A binder for this aspartyl protease from Nephilidae faced a chemically mixed site, where a helix, several strands and their adjoining loops placed charged, polar and hydrophobic groups side by side. The problem was to cover the oily parts without stripping water from polar groups and leaving them unpartnered. All structures and binding outcomes described here were computer predictions, not measurements.

Target sequence: MTLFNLNSNSDPSNLIVLRIFGEKIAVCADTGASHSIAGEKLFKFLQEHDIIFANKIISFMMADGIRQTITALSAVVNLYIEGKVIPTEFLVLPEAKGNKTLLGRDFLNAAGIVLDVQGGKWYFSENPRKQYEVSKKPLEDIAISAFELRENEGKHLSPEQ

Starting minibinder, 82 residues: ERSVELRRTESVEDGKRIEAFWVNARVEKEVYYFMIKDREEGERIYREVRRAAERSPEALRRILRELARNLEGGFVFIFPLN

This is the structural model for those sequences.
Amino acid sequence: MTLFNLNSNSDPSNLIVLRIFGEKIAVCADTGASHSIAGEKLFKFLQEHDIIFANKIISFMMADGIRQTITALSAVVNLYIEGKVIPTEFLVLPEAKGNKTLLGRDFLNAAGIVLDVQGGKWYFSENPRKQYEVSKKPLEDIAISAFELRENEGKHLSPEQ
Amino acid sequence: ERSVELRRTESVEDGKRIEAFWVNARVEKEVYYFMIKDREEGERIYREVRRAAERSPEALRRILRELARNLEGGFVFIFPLN
Repeated sequence: MTLFNLNSNSDPSNLIVLRIFGEKIAVCADTGASHSIAGEKLFKFLQEHDIIFANKIISFMMADGIRQTITALSAVVNLYIEGKVIPTEFLVLPEAKGNKTLLGRDFLNAAGIVLDVQGGKWYFSENPRKQYEVSKKPLEDIAISAFELRENEGKHLSPEQ
Repeated sequence: ERSVELRRTESVEDGKRIEAFWVNARVEKEVYYFMIKDREEGERIYREVRRAAERSPEALRRILRELARNLEGGFVFIFPLN
């Protein structure tokens, strides 16, 4: 199953900037997704930070009404966004097509975030006067630079500890 | 354009903490992550995949695809790269 075209309404302007383990990243927010999904770069980053993953059985309804069940990995991490700390569960899906990390409705609801996609803004529902920019450019310079530095460290492991 | 690594993590399965050994391999625009629970098996698979990578991209891709089809008792994650 191609889990996500993944994001048929995705738009580079849907990027929210936040921090994880002190690193600034830009992550696509997608109100069409019920769950938050770790793409390859985030998954590798989590592995490098010794995150403990748990197996999770996920059930969905396919477009034809047939229910499917898969086993994914789950990790809960703290995301830091504009002074809030939001514990967020990311799923790593087997044989996924796509390398993007997505923040789904689980995160958006937990953070109380409203996206104004047309206006290029987002805000906390409890303080709509203070609005923040949704990033319009790929923030590859911000998020990718952090991940690329970690990829270049060479992890040809000697068995240890 | 090609890399292979072996990485150890901890995981939770059925309420128990276990070791997991990951063989992570990149070939061109695909990245494969294989989770293996047995250290010796993980190390063997790593060496086998590393040797294929040293031979050619085609050898690497072939062994990764075979592993993805045949791996028992573990997980396979395959990511395309943009």

The first candidate combined E10→M and Y33→Q. Binder E10 only grazed target I51, I52 and F53, whereas Y33 hydrogen-bonded to target E40 and lay against E40, F43 and Q47. The modelled interface was far worse than that of the start, which remained the working design. No reliable pose emerged, so loss of the ring against the target helix was only a plausible cause.

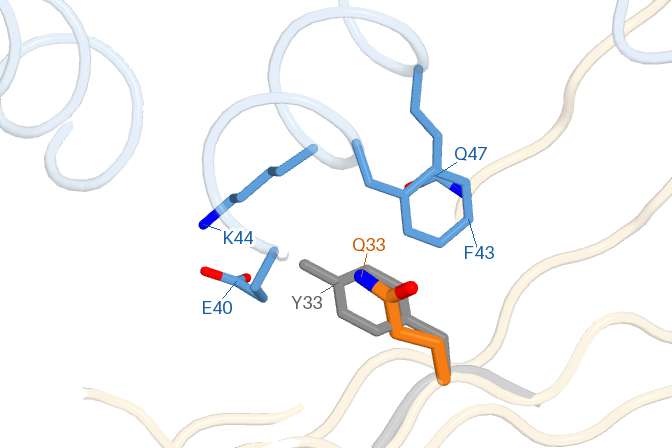
Y33→Q laid onto the earlier pose near target E40, F43, K44 and Q47, with the old side chain gray, the new one orange and target residues blue. In every panel, a dashed line is a polar contact in that particular model; the description keeps to bonds found in a majority of the models.

E10→R was paired with F75→M, replacing the same glutamate and a fourth-strand ring that rested on target N55 and T71. The predicted grip tightened greatly, and both substitutions were kept. R10 formed a salt bridge with target D50, M75 met T71 and L73, and binder F79 reached A96. Charge pairing and a more flexible hydrophobic side chain may both have contributed.

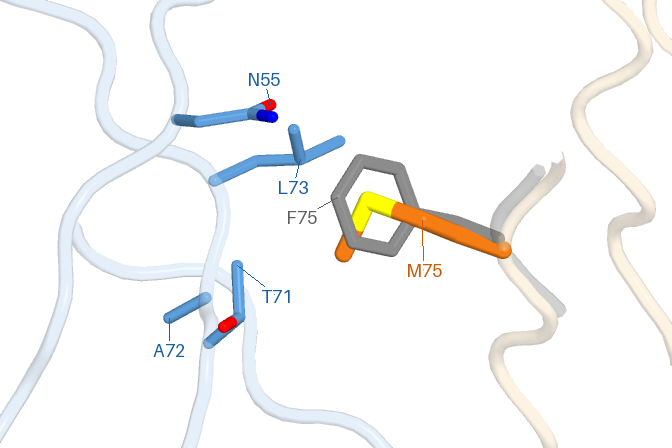
F75→M beside target N55, T71, A72 and L73.

Y33→R and P80→Q replaced the helix-facing tyrosine and a proline that touched target K97 and G98 and made a backbone hydrogen bond to N99. Together they severely impaired predicted binding and were dropped. The complex could not be placed with confidence, but arginine may have been a poor cover for target F43.

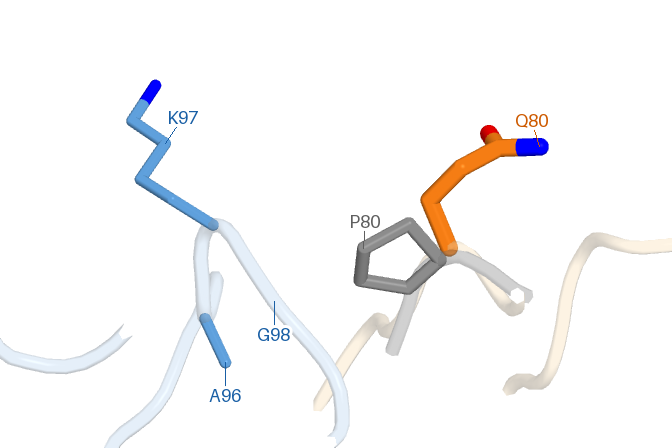
P80→Q laid onto the earlier pose near target A96, K97 and G98.

Another candidate carried V12→A, F77→Y and F79→Y. V12 touched target I52 and paired with the backbone of F53; F77 lay against target L73, V92, L93 and P94, and F79 against G39, E40, F43 and A96. The substitutions rendered the binder far less sticky in the model, with no dependable pose. Burying two hydroxyls could have been costly, as could shortening the valine.

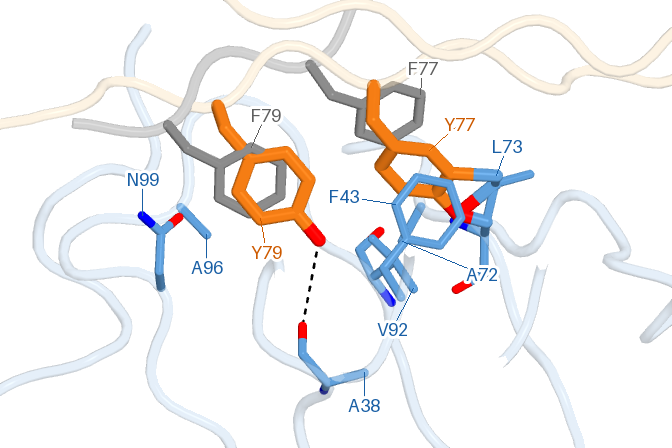
F77→Y and F79→Y among target A38, F43, L73, V92, A96 and N99.

S11→T, Y33→L and R50→Y altered a serine that brushed target I52 and F53, the tyrosine bonded to E40, and a helical arginine with no steady partner. The prediction was strongly unfavorable. T11 met target F53 and Y50 reached K155 and L157, but L33 retained only F43. The added contacts apparently could not replace the tyrosine's hydrogen bond and broad coverage.

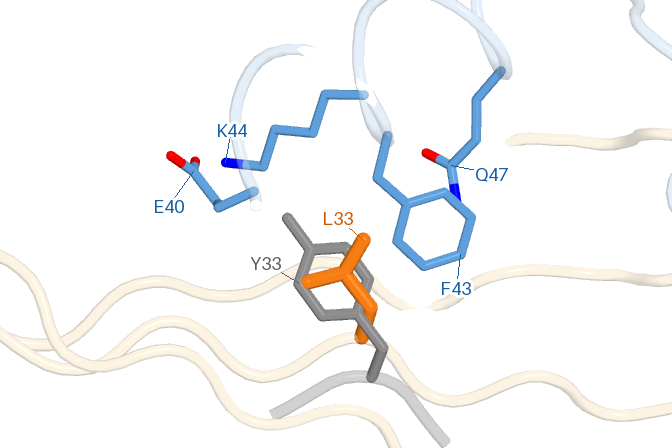
Y33→L beside target E40, F43, K44 and Q47.

V12→L and I78→P changed two residues whose backbones paired with the target, at F53 and A96 respectively. The computed interface fell far below that of the working design, and the pose was uncertain. Proline lacks an amide hydrogen and fits poorly within strands, making it the likelier culprit, although the leucine was not tested alone.

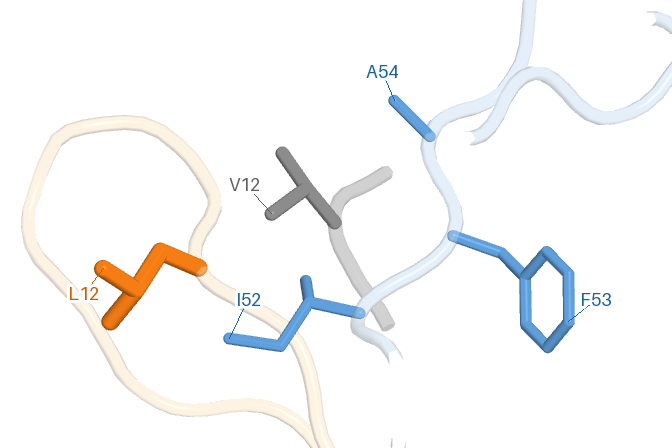
V12→L laid onto the earlier pose near target I52, F53 and A54.

S3→H, T9→N and W22→F came together. S3 skimmed target L157, T9 touched Q47, and W22 covered F43, Q47 and L73. The modelled grip tightened, and all three entered the working design. H3 had no steady partner, N9 hydrogen-bonded to the backbone of target Q47, and F22 stayed on F43. Binder R7 and S11 also gained bonds to the target backbone and M35 reached L73, although R10 lost its salt bridge. The smaller ring may have let neighboring polar groups settle closer.

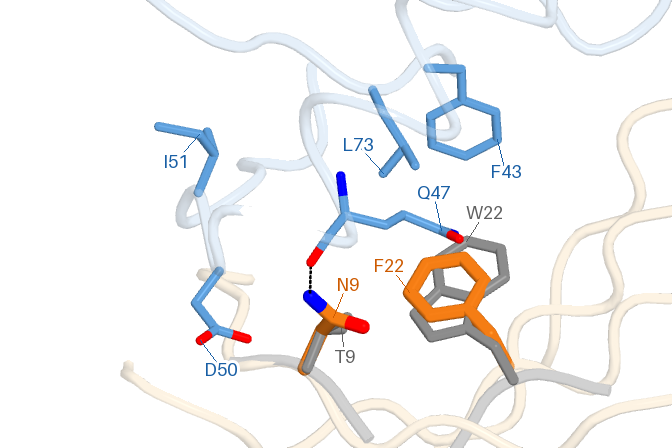
W22→F and T9→N with target F43, Q47, D50, I51 and L73.

E28→G and Y33→A trimmed a loop residue without steady contacts and the tyrosine spanning target E40, F43 and Q47. The pair greatly weakened predicted binding. Neither new residue held the target, the pose shifted, and binder E5, R7 and P80 lost polar links to K44, Q47 and N99. This suggested that the tyrosine helped position the whole sheet.

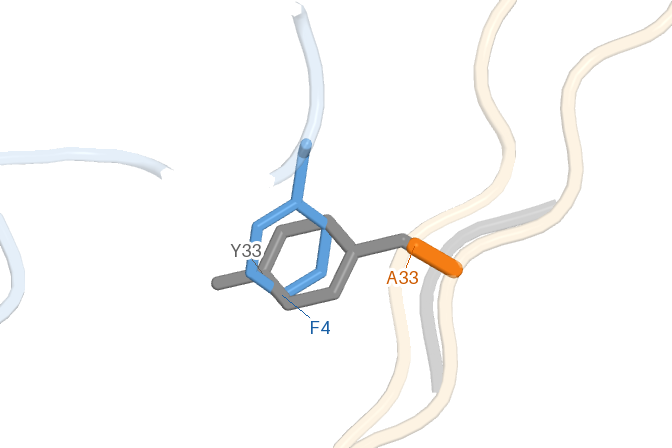
Y33→A near target F4, with the old binder laid onto the new pose.

R7→K and V76→L replaced an arginine that lay along target Q47 and E48, bonding to the Q47 backbone, and a valine that grazed P94. The binder was predicted to become much less sticky. K7 formed a salt bridge with E48 and L76 remained marginal, but the backbone bond disappeared, as did the contacts of binder N24 with Q47 and F79 with N99. Preserving charge seemingly did not preserve the surrounding network, though the leucine may also have disturbed it.

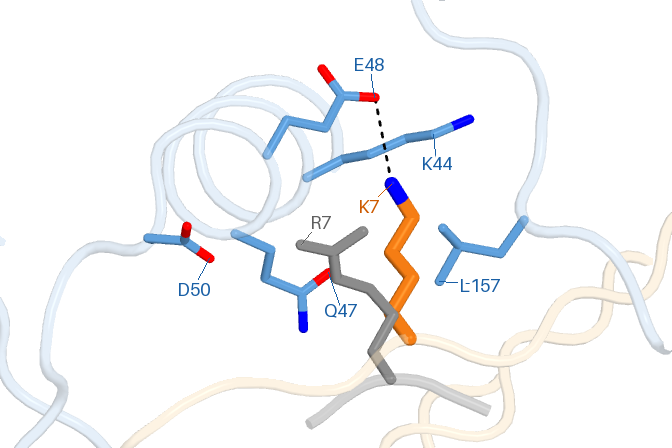
R7→K with target K44, Q47, E48, D50 and L157.

V31→A and M35→L modified third-strand residues touching target E40 and L73, respectively. The computed effect was about neutral, and neither was retained. Both new side chains kept their partners, while binder R26 gained a salt bridge with E40 and F79 lost N99. These positions appeared to tolerate modest changes in nonpolar shape.

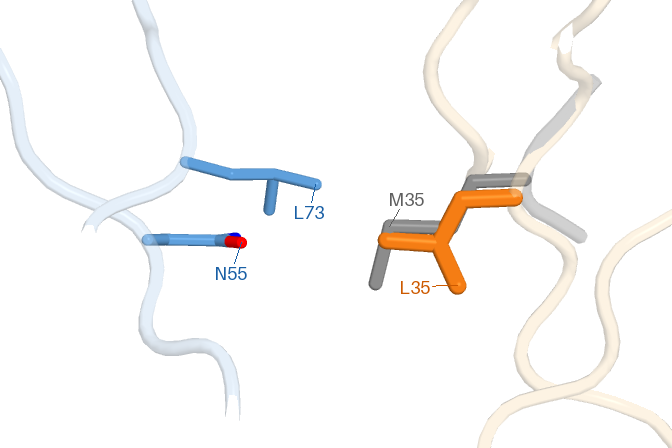
M35→L beside target N55 and L73.

N24→D and F77→Y altered an amide bonded to target Q47 and the ring seated among F43, L73, V92, L93 and P94. The predicted interface was far poorer than that of the working design, and no trustworthy pose resulted. A hydroxyl in that hydrophobic patch was again suspect, but so was a new negative charge near the target helix's glutamates.

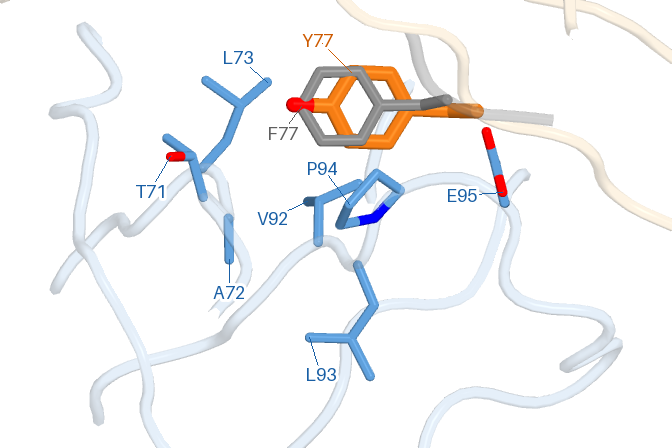
F77→Y among target T71, A72, L73, V92, L93, P94 and E95.

S11→L and P80→Q replaced a serine bonded to the backbone of target F53 and the proline contacting G98 and N99. The expected grip grew firmer, and both were carried forward. L11 lay against target F53 and A54, binder R10 paired with the F53 backbone, and R17 reached I52, while Q80 only skirted its loop. Better nonpolar coverage of the target strand seemed the likelier benefit, though neither substitution was isolated. The tolerance of Q80 here also pointed toward Y33→R as the trouble in their earlier pairing.

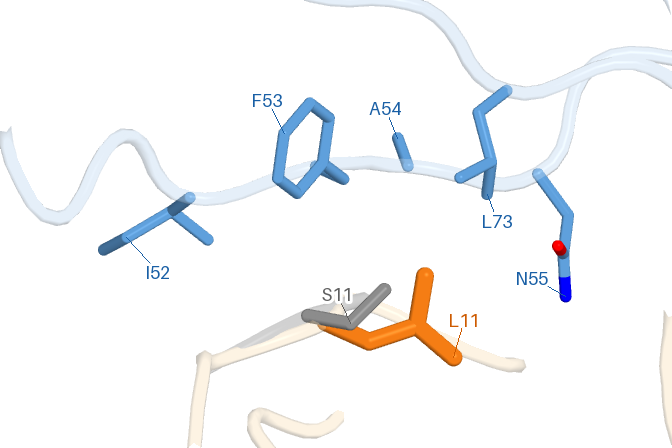
S11→L with target I52, F53, A54, N55 and L73.

R7→V and E13→L removed the arginine on target Q47 and E48 and a glutamate that scarcely reached N55. They had little effect on predicted binding, and the working design stood. V7 made only glancing contacts, but L13 rested on N55, and binder N9, V12 and D14 gained hydrogen bonds. Arginine was thus dispensable in this setting, perhaps because those gains offset its loss.

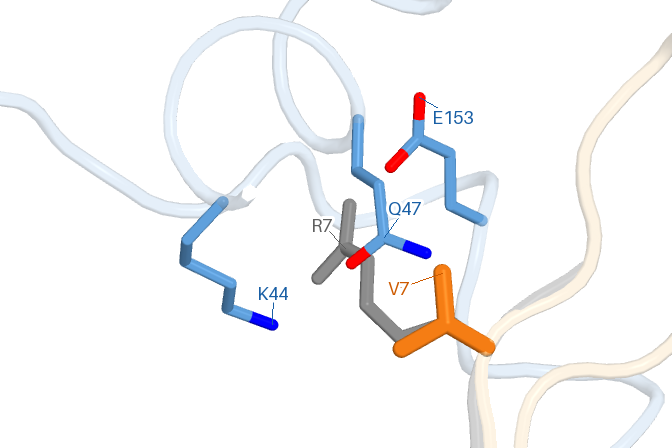
R7→V near target K44, Q47 and E153, with the old binder laid onto the new pose.

R10→E, N24→Y and Y33→W changed the arginine engaging target D50, I52 and F53, the amide bonded to Q47, and the tyrosine bonded to E40. They left the modelled binder less sticky and were set aside. E10 kept only I52, Y24 leaned on K44, and W33 covered F43, K44 and Q47 without bonding to E40. Aromatic bulk probably did not repay the lost polar pairings.

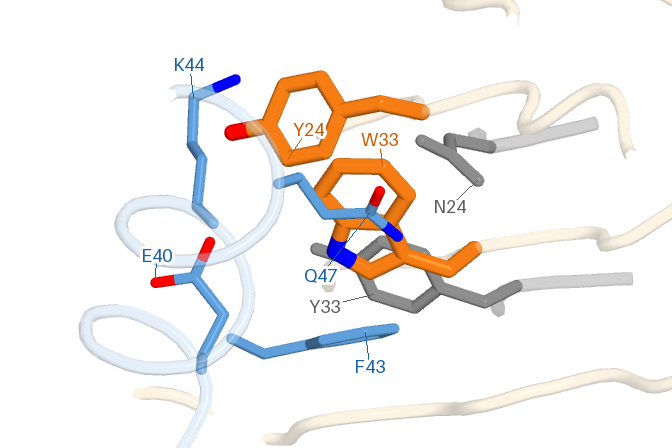
Y33→W and N24→Y with target E40, F43, K44 and Q47.

R17→F and F22→V exchanged second-strand residues, the former touching target I52 and the latter F43 and L73. The prediction was essentially unchanged, and neither was adopted. F17 stayed on I52, whereas V22 merely brushed Q47. Binder M75 gained contacts with N55 and L73, and N24 a hydrogen bond to K44, which may have compensated for the missing ring.

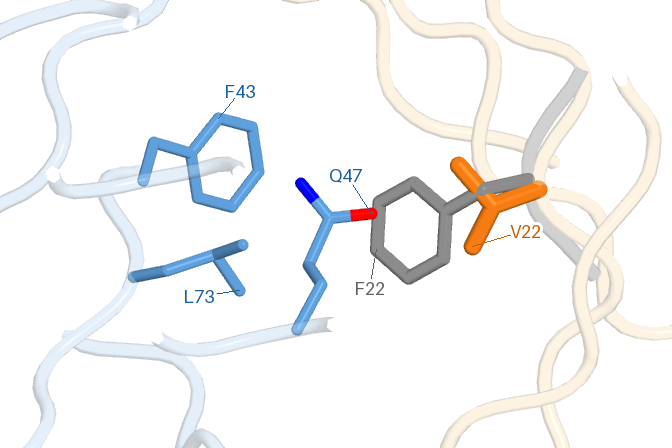
F22→V beside target F43, Q47 and L73.

The best design overall carried S3→H, T9→N, E10→R, S11→L, W22→F, F75→M and P80→Q. It had a confidently modelled interface and was predicted to bind far better than the start.

Final sequence: ERHVELRRNRLVEDGKRIEAFFVNARVEKEVYYFMIKDREEGERIYREVRRAAERSPEALRRILRELARNLEGGMVFIFQLN

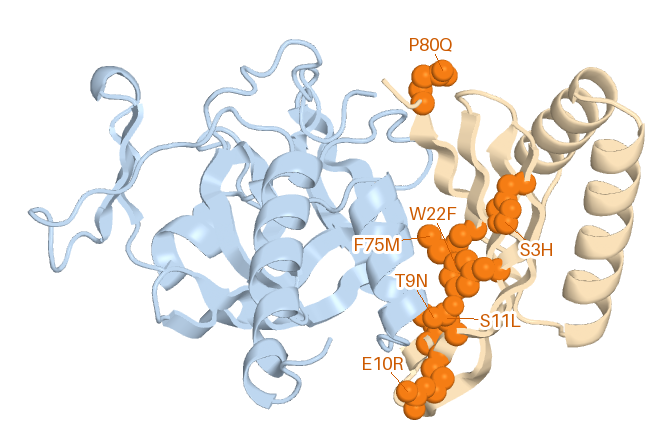
The whole final complex, with the target pale blue, the binder pale orange and side chains that differ from the start shown as orange spheres.

The predictions favored an aromatic center bordered by well-matched polar groups. At binder position 33 they preferred tyrosine, which both covered target F43 and hydrogen-bonded to E40. Phenylalanines at 77 and 79 completed the center, the first on the patch around target L73 and V92, the second against the helix. Along the first strand, the favored design offered N9 to the target's Q47 backbone, R10 to D50 and L11 to F53 and A54, with backbone pairing to F53 through positions 10 and 12. Binder N24 supplied an amide for target Q47, and M75 a flexible nonpolar contact near T71.

Binder positions 17, 22, 31 and 35 appeared more forgiving, and position 7 depended on the replacement and its context. Although substitutions were always tested in groups, the predictions argued against replacing Y33, adding a hydroxyl at 77, putting proline in the paired strand at 78, or trading matched polar contacts for bulk alone.